# Editing a nanobody against a DUF1540 protein

The target is a DUF1540 domain-containing protein from Lachnoclostridium.

Target sequence: MTDLRCEVCNCAYNDNHLCERKNISVKGPSAESPDATCCDSFCECGHGAKNAVHGEAALETDIYCNAEDCVHNECEKCTAHSIDVRGIGASQPEGTLCATFNCRHGESSYINSSIS

Starting nanobody, numbered sequentially: EVQLVESGGGLVQAGDSLRLSCTASGRIVSPLLMAWFRQAPGKEREFVSVINEAKGYTDYADSVRGRFSISADSAKNTVYLQMNSLKPEDTAVYYCAVDLLLRLGGTSEYYVDLHWGQGTQVTVSS

Predicted structure:
């Protein structure tokens, strides 16, 4: 299980930056940076009868993830201690991202120049 | 010392157009999400538009959909808001908000942090 902080406040499952889902799905099969990932479990909040049917919001959440280039991905499950999901004004999953994504292959654009 | 610099605001008449721009400068790895918000006097700040270039994703608040257009030039760390068919109710301070990928100083670790511009006034008269 992974600690999930979700800053997507307009998601139906968001309760004070915690997620009311027991698990979420992160998508990004070709992602090489955080902005190519998304929370596929996102559902837009606040449109009347669309109250989430949910359990209690919890810090620990099971994170399924197909961003196979992420260093935290093992067998399509996130092994990070914690992740941060972001999304400004999202109305669709594509408006969100996993800010904790870290590419195991293409780190050169994110790597301190001291490595080279 | 990341800085966001907004420009393009002003006083216009209903039906006019304006183009806002916002440029991020400093030690930035990459802009991830770039957005515009606005705040009218005595009201809460509200979402206007967002762009994620990596996914080809754009979105708009219902009140501006079809009139405003967001675009970005990631090579210049710049986001634009083209505002057409302006109405008096569009009068507000417009803020740029950008989720930036940054490097933690003295390390190879990265992090994402949301930064806000100081705002640019748009006033639309009847």
């Amino acid at each position: 299980m992974t600690d999930l902080r979700c800053e997507v406040c307009n998601c139906a499952y968001n309760d004070n930056h915690l997620c009311e889902r027991k698990n979420i799905s992160v998508k990004g099969p070709s992602a090489e940076s955080p902005d190519a990932t998304c929370c596929d479990s996102f559902c837009e909040c606040g449109h009347g009868a669309k109250n989430a049917v949910h359990g209690e919001a919890a810090l620990e959440t099971d994170i399924y993830c197909n961003a196979e280039d992420c260093v935290h991905n093992e067998c399509e499950k996130c092994t990070a201690h914690s992740i941060d999901v972001r999304g400004i004004g999202a109305s669709q999953p594509e408006g969100t991202l996993c800010a904790t994504f870290n590419c195991r292959h293409g780190e050169s654009s994110y790597i301190n120049s001291s490595i080279s | 010392e990341v800085q966001l610099v907004e420009s393009g605001g002003g006083l216009v008449q209903a039906g006019d157009s304006l183009r806002l721009s916002c440029t991020a400068s400093g030690r930035i790895v990459s802009p991830l999400l770039m957005a515009w918000f606005r705040q009218a006097p005595g009201k809460e700040r509200e979402f206007v538009s967002v762009i994620n270039e990596a996914k080809g994703y754009t979105d708009y608040a219902d009140s501006v959909r079809g009139r405003f257009s967001i675009s970005a030039d990631s090579a210049k760390n710049t986001v634009y808001l083209q505002m057409n068919s302006l109405k008096p109710e569009d009068t507000a301070v417009y803020y740029c908000a950008v989720d930036l990928l940054l490097r933690l100083g003295g390390t190879s670790e990265y992090y994402v942090d949301l930064h806000w511009g100081q705002g640019t006034q748009v006033t639309v008269s009847s």

Every binding outcome here is a prediction based on a computed structure, and nothing is measured.

## Mutant 1

D99Y/L104Y is predicted to leave binding about the same. In CDR3, D99 forms a salt bridge with target R86. Tyrosine gives that up, but hydrogen-bonds to target E7 and lies against R86, G87 and I88, plausibly an even trade. Binder position 104 makes no steady contact either way. The starting nanobody remains the working design.

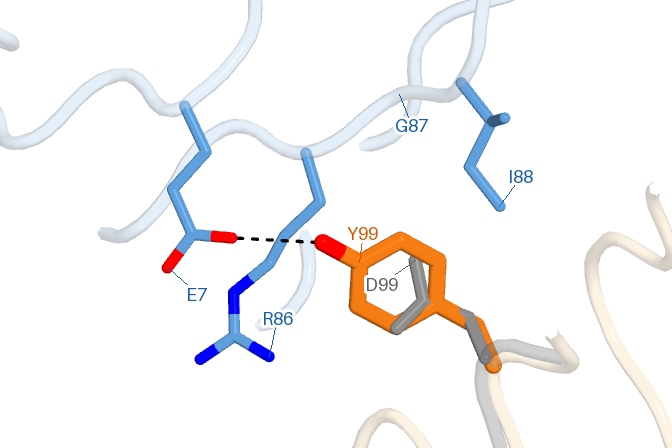
D99Y near target E7, R86, G87 and I88, with the old side chain gray, the new one orange and target residues blue. In every panel, a dashed line is a polar contact in that particular model; the description keeps to bonds found in a majority of the models.

## Mutant 2

With Y57F/D99T/T107M, predicted binding is essentially unchanged. In CDR2, F57 loses tyrosine's hydrogen bond to the target S91 backbone but keeps its ring against Q92, E94 and G95. T99 only grazes target I88, which binder L114 now contacts, and M107 stays uninvolved. Neither the hydroxyl nor the salt bridge appears essential here. The edits are not kept.

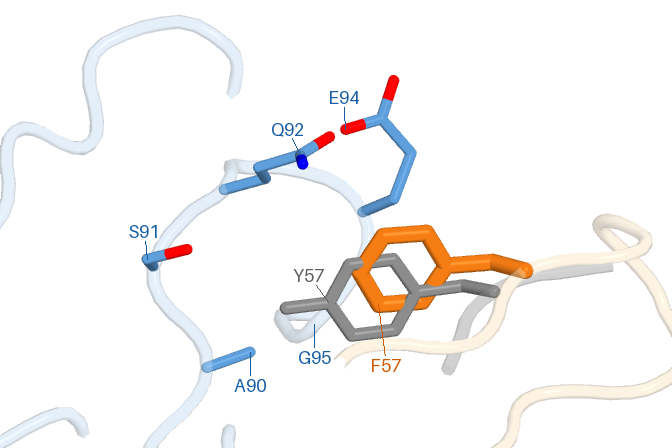
Y57F beside target S91, Q92, E94 and G95.

## Mutant 3

K55V/Y57L/Y110R is predicted to impair binding severely. No reliable pose emerges, so only the old contacts can guide us. Valine cannot reproduce K55's hydrogen bonds to the target backbone at T37, E94 and T96, and leucine lacks Y57's flat ring. Binder Y110, which rests on the target's own Y110 and I111, changes too, so blame cannot be assigned.

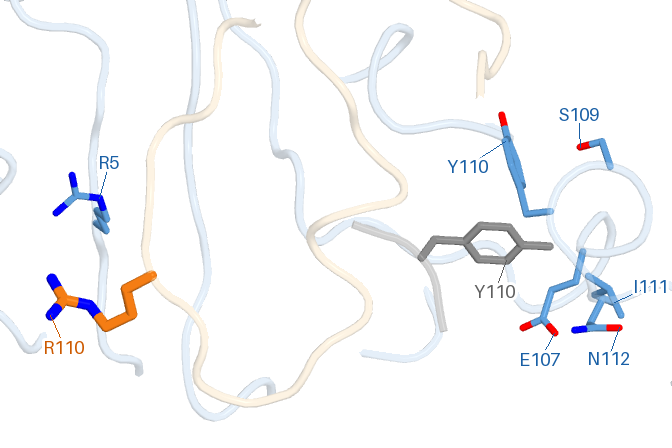
Y110R overlaid on the earlier pose, near target E107, Y110 and I111.

## Mutant 4

N52D/Y110H is expected to be a much weaker binder, and its placement is uncertain. In CDR2, N52 hydrogen-bonds to the backbone of target D35. Aspartate removes the amide donor and would put a negative charge beside an acidic residue. That is a plausible cause, though Y110H may contribute.

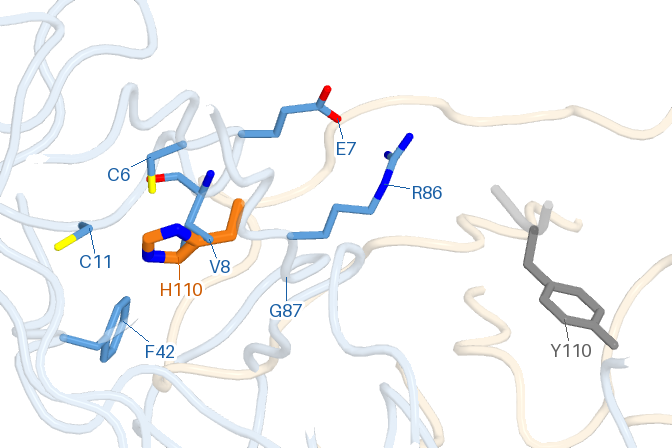
Y110H overlaid on the earlier pose, with target E7, V8, F42 and R86.

## Mutant 5

V29F/D99Y/Y110M is predicted to make little difference to binding. Binder positions 29 and 110 both lose contact with target Y110. Meanwhile Y99 hydrogen-bonds to target E7 and the G87 backbone, and binder L114 and W116 meet target I88. Either the gains offset the losses or the lost contacts matter little. The working design is still the starting sequence.

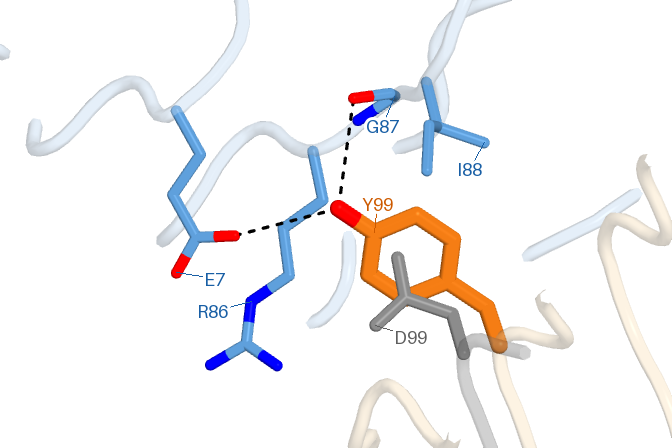
D99Y among target E7, R86, G87 and I88.

## Mutant 6

L33A/L101F is predicted to weaken binding greatly. In CDR1, L33 nestles against target G87, I88 and L97, a nonpolar patch that alanine no longer reaches. In CDR3, the bulkier F101 leaves target P34 and picks up A99 and I111, and the pose shifts. These new contacts apparently cannot replace the original fit.

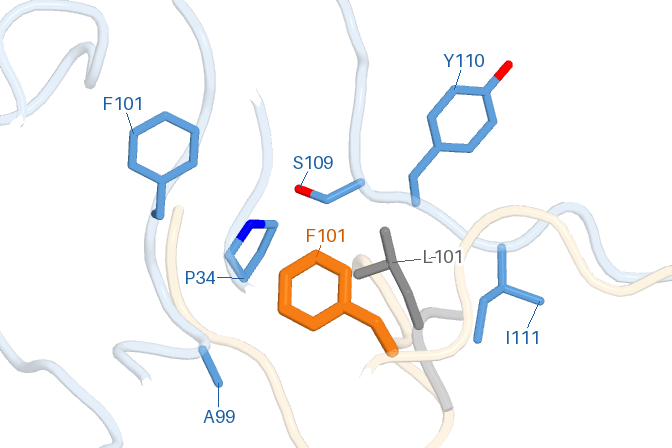
L101F near target P34, A99, Y110 and I111.

## Mutant 7

For L32I/K55R/Y110Q, the prediction is a far weaker binder. I32 loses target P34 while gaining L97. R55 bonds to the target backbone at A36 instead of T37, E94 and T96, and Q110 bonds to the backbone of target A99. The pose moves, suggesting that even conservative swaps can disturb the fit, although no edit is isolated.

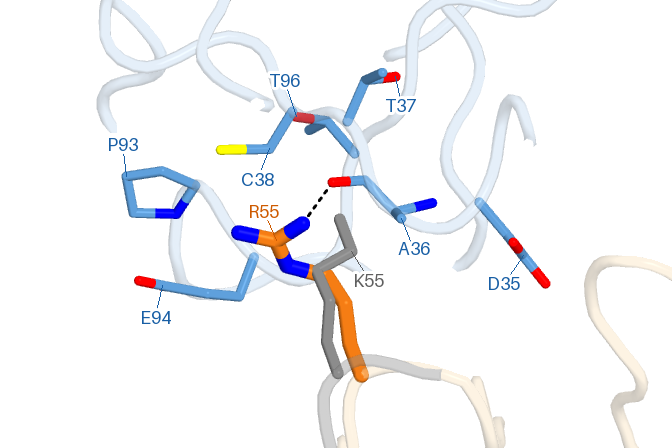
K55R near target A36, T37, C38 and E94.

## Mutant 8

P31L/K55L/D99Y is predicted to improve binding. L55 gives up lysine's hydrogen bonds and sits against target A36, C38 and E94, so nonpolar contact seems sufficient there. Y99 covers target R86, G87 and I88, while L31, like proline, only brushes target D35. Binder N52 gains a bond to the target E94 backbone, and binder W116 reaches target I88.

Earlier mutants containing D99Y show no predicted gain, which points to the other edits or the combination. All three enter the working design.

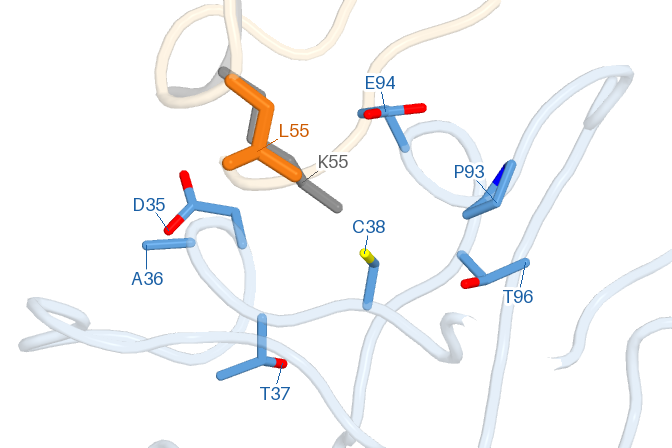
K55L near target A36, C38 and E94.

## Mutant 9

L33G/Y57L/V112S is predicted to impair binding heavily, leaving no dependable pose. Each edit removes packing surface: L33's against target G87 and I88, Y57's against target Q92, E94 and G95, and V112's against target P34 and A99. Thinning all three CDRs together probably leaves too little to hold the complex.

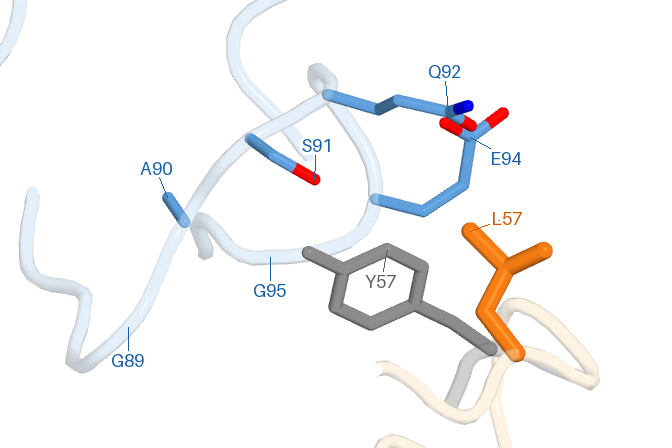
Y57L overlaid on the earlier pose, near target S91, Q92 and E94.

## Mutant 10

A much weaker binder is expected from L33N/N52M/Y110R. The complex is not confidently modeled, but the edits would put a polar amide beside target I88, remove N52's bonds to the target backbone and replace the ring now touching target E107. Any attraction between arginine and that glutamate seems unable to compensate.

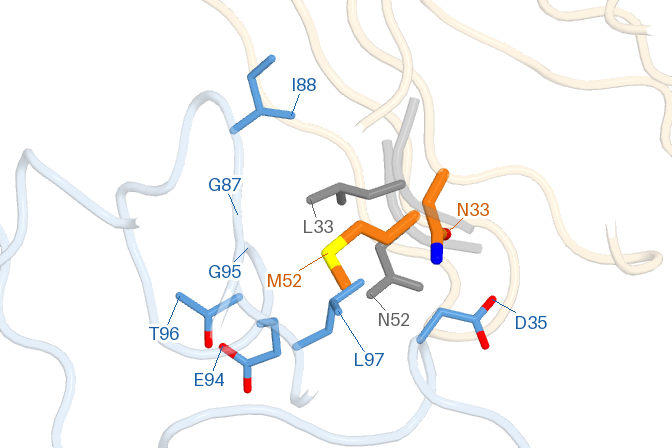
L33N/N52M overlaid on the earlier pose, near target D35, I88 and E94.

## Mutant 11

L32F/L33V is predicted to weaken binding sharply. F32 keeps target P34 and D35 and adds S33, whereas the shorter V33 only skims target I88 and L97. Both replacements are hydrophobic, so this part of CDR1 probably depends on side-chain length and shape as well.

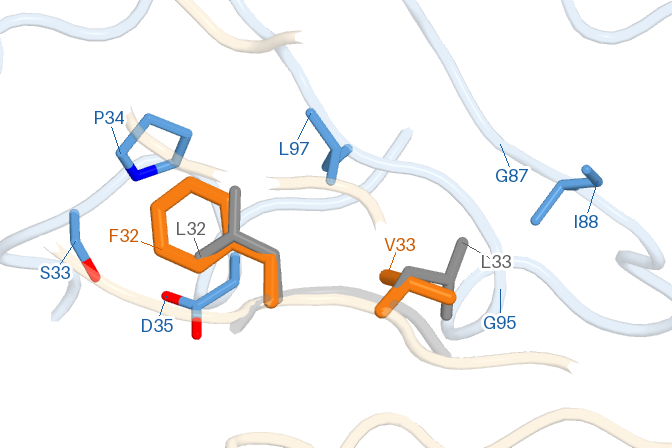
L32F/L33V near target P34, D35, I88 and L97.

## Mutant 12

Y57N/L101N is expected to be a far weaker binder, with no trustworthy pose. Small polar amides replace the ring lying on target Q92, E94 and G95 and the leucine covering target P34. Lost packing at either site could explain the result.

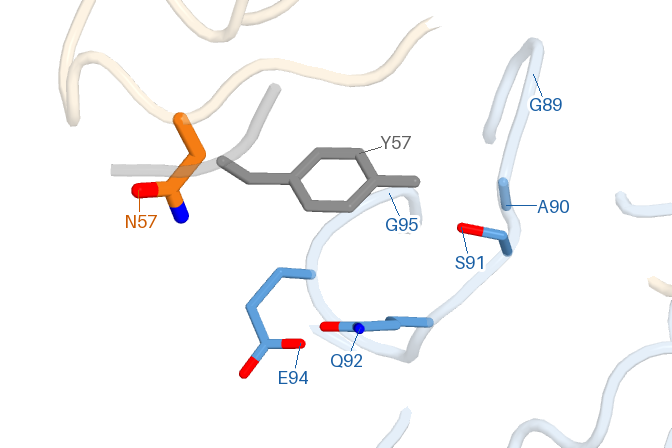
Y57N overlaid on the earlier pose, near target Q92, E94 and G95.

## Mutant 13

Together, Y57F/D59Y/L114A are predicted to impair binding greatly. Both CDR2 edits remove hydrogen bonds to target S91, and both A114 and binder W116 lose touch with target I88. Because Y57F is tolerated in mutant 2, the likelier causes are D59Y, L114A or losing both bonding partners of S91 at once.

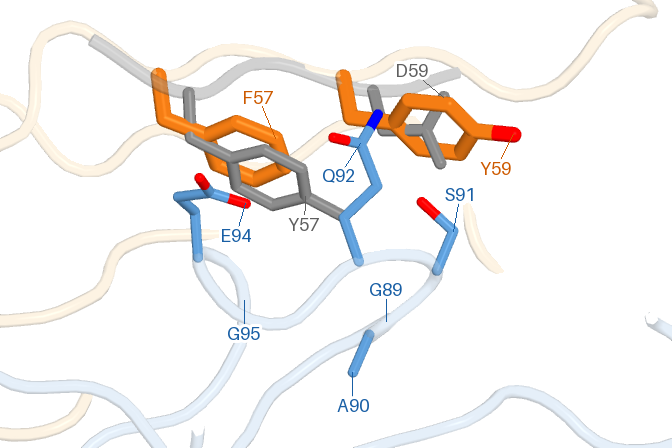
Y57F/D59Y near target G89, S91, Q92 and E94.

## Mutant 14

L32E/Y110M is predicted to weaken binding drastically, and no clear pose is found. Y110M is tolerated in mutant 5, albeit in another background, so suspicion falls on L32E. It would replace a leucine touching target P34 and D35 with a charge that D35 should repel.

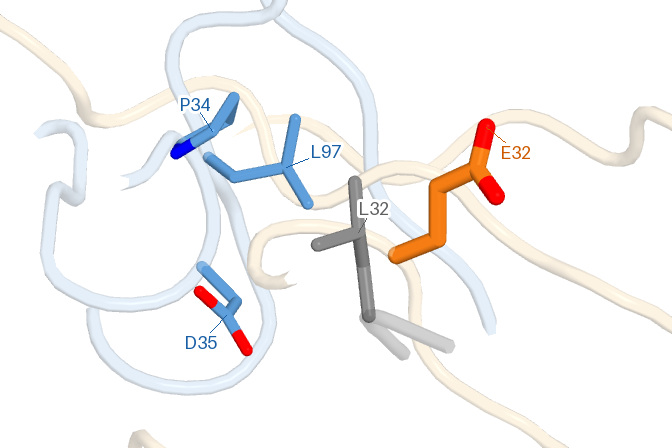
L32E overlaid on the earlier pose, near target P34, D35 and L97.

## Mutant 15

L33A/V50P/Y110T is expected to be a weaker binder. A33 loses target G87 and I88, T110 loses target E107, and binder N52 no longer bonds to the target E94 backbone. Binder position 50 has only marginal contact either way, though proline could distort the strand leading into CDR2.

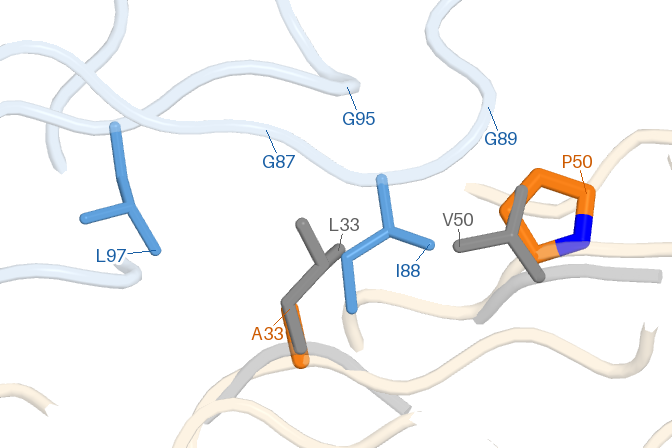
L33A/V50P near target G87, I88, G89 and L97.

## Mutant 16

N52Y/R103M is predicted to impair binding severely, with the pose left unresolved. The compact N52 bonds to the target backbone at D35 and E94, where tyrosine is probably too large. Replacing binder R103, which touches target I115, may add to the cost.

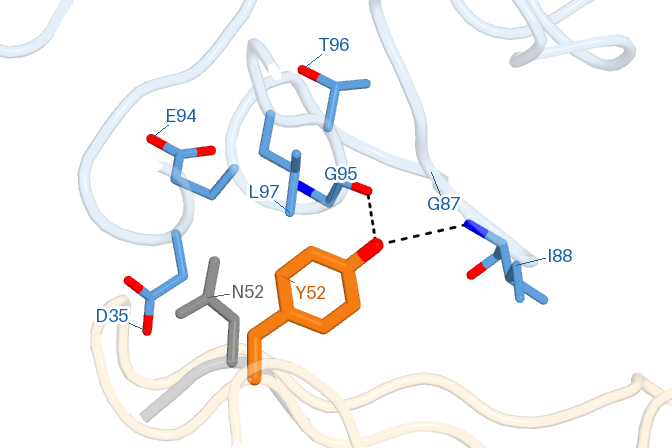
N52Y with target D35, E94, G95 and T96.

## Mutant 17

Y57E/R103K is expected to be a much weaker binder and yields no convincing pose. R103K preserves its charge, whereas Y57E removes the ring and would bring a carboxylate near target E94, making it the likelier culprit. Mutant 8 remains the working design.

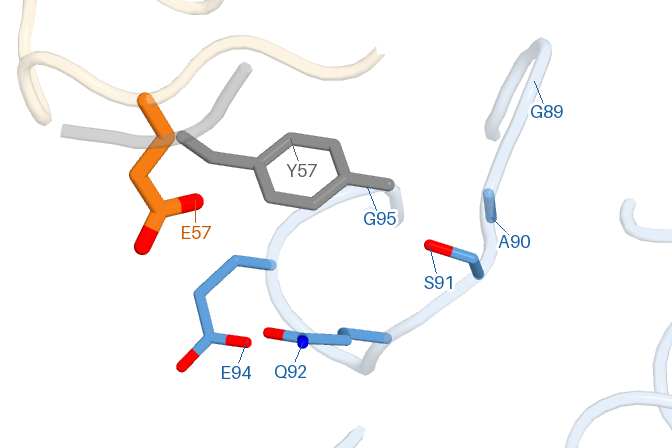
Y57E overlaid on the earlier pose, near target S91, Q92 and E94.

## Mutant 18

S30R/A35V is predicted to strengthen binding. In CDR1, S30 has no lasting contact, but the long, positive arginine forms a salt bridge with target D35, hydrogen-bonds to S33 and leans on target Y110. V35, like alanine, scarcely reaches target I88. Binder Y99 gains bonds to the backbone of target G87 and I88 as binder L33 leaves them. The contacts suggest R30 drives the gain, though it is not tested alone. Both edits are kept.

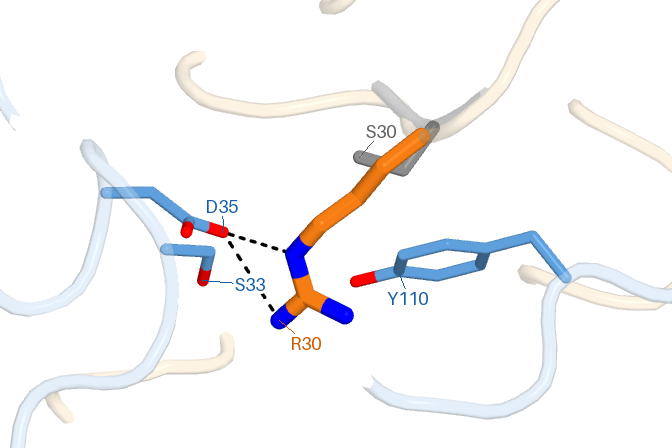
S30R near target S33, D35 and Y110.

## What this target wants from a binder

The best design by prediction is mutant 18, which differs from the start by S30R/P31L/A35V/K55L/D99Y and has a confidently modeled interface.

Final sequence: EVQLVESGGGLVQAGDSLRLSCTASGRIVRLLLMVWFRQAPGKEREFVSVINEALGYTDYADSVRGRFSISADSAKNTVYLQMNSLKPEDTAVYYCAVYLLLRLGGTSEYYVDLHWGQGTQVTVSS

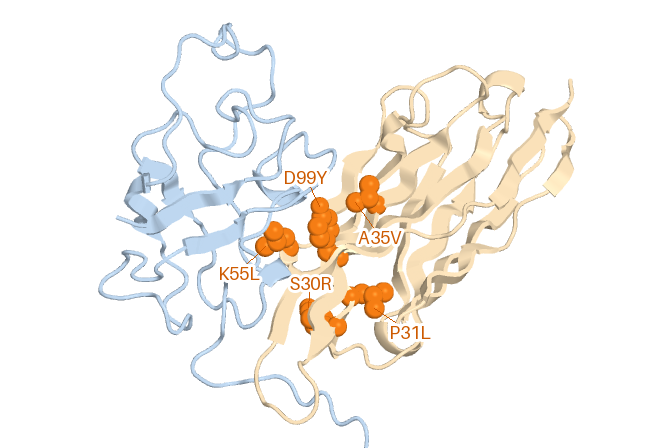
The final complex, target pale blue and binder pale orange, with side chains changed from the start as orange spheres.

Around target P34, D35 and A36, the predictions favor leucines at binder positions 32, 55 and 101, a small neutral amide at 52 and a long positive side chain at 30. Along the target stretch from R86 to G95, they favor an aromatic ring at binder 57, aspartate at 59 to bond with target S91, and leucine at 33. Binder F37, Y99, L114 and W116 supply hydrophobic cover for target I88.

The starting salt bridge at binder 99 and the lysine hydrogen bonds at 55 appear dispensable. The predictions disfavor acidic side chains at binder 32, 52 or 57, near target D35 and E94, as well as shortening L33, enlarging N52 or removing the ring at 57. Every mutant combines edits, so each of these preferences is an inference.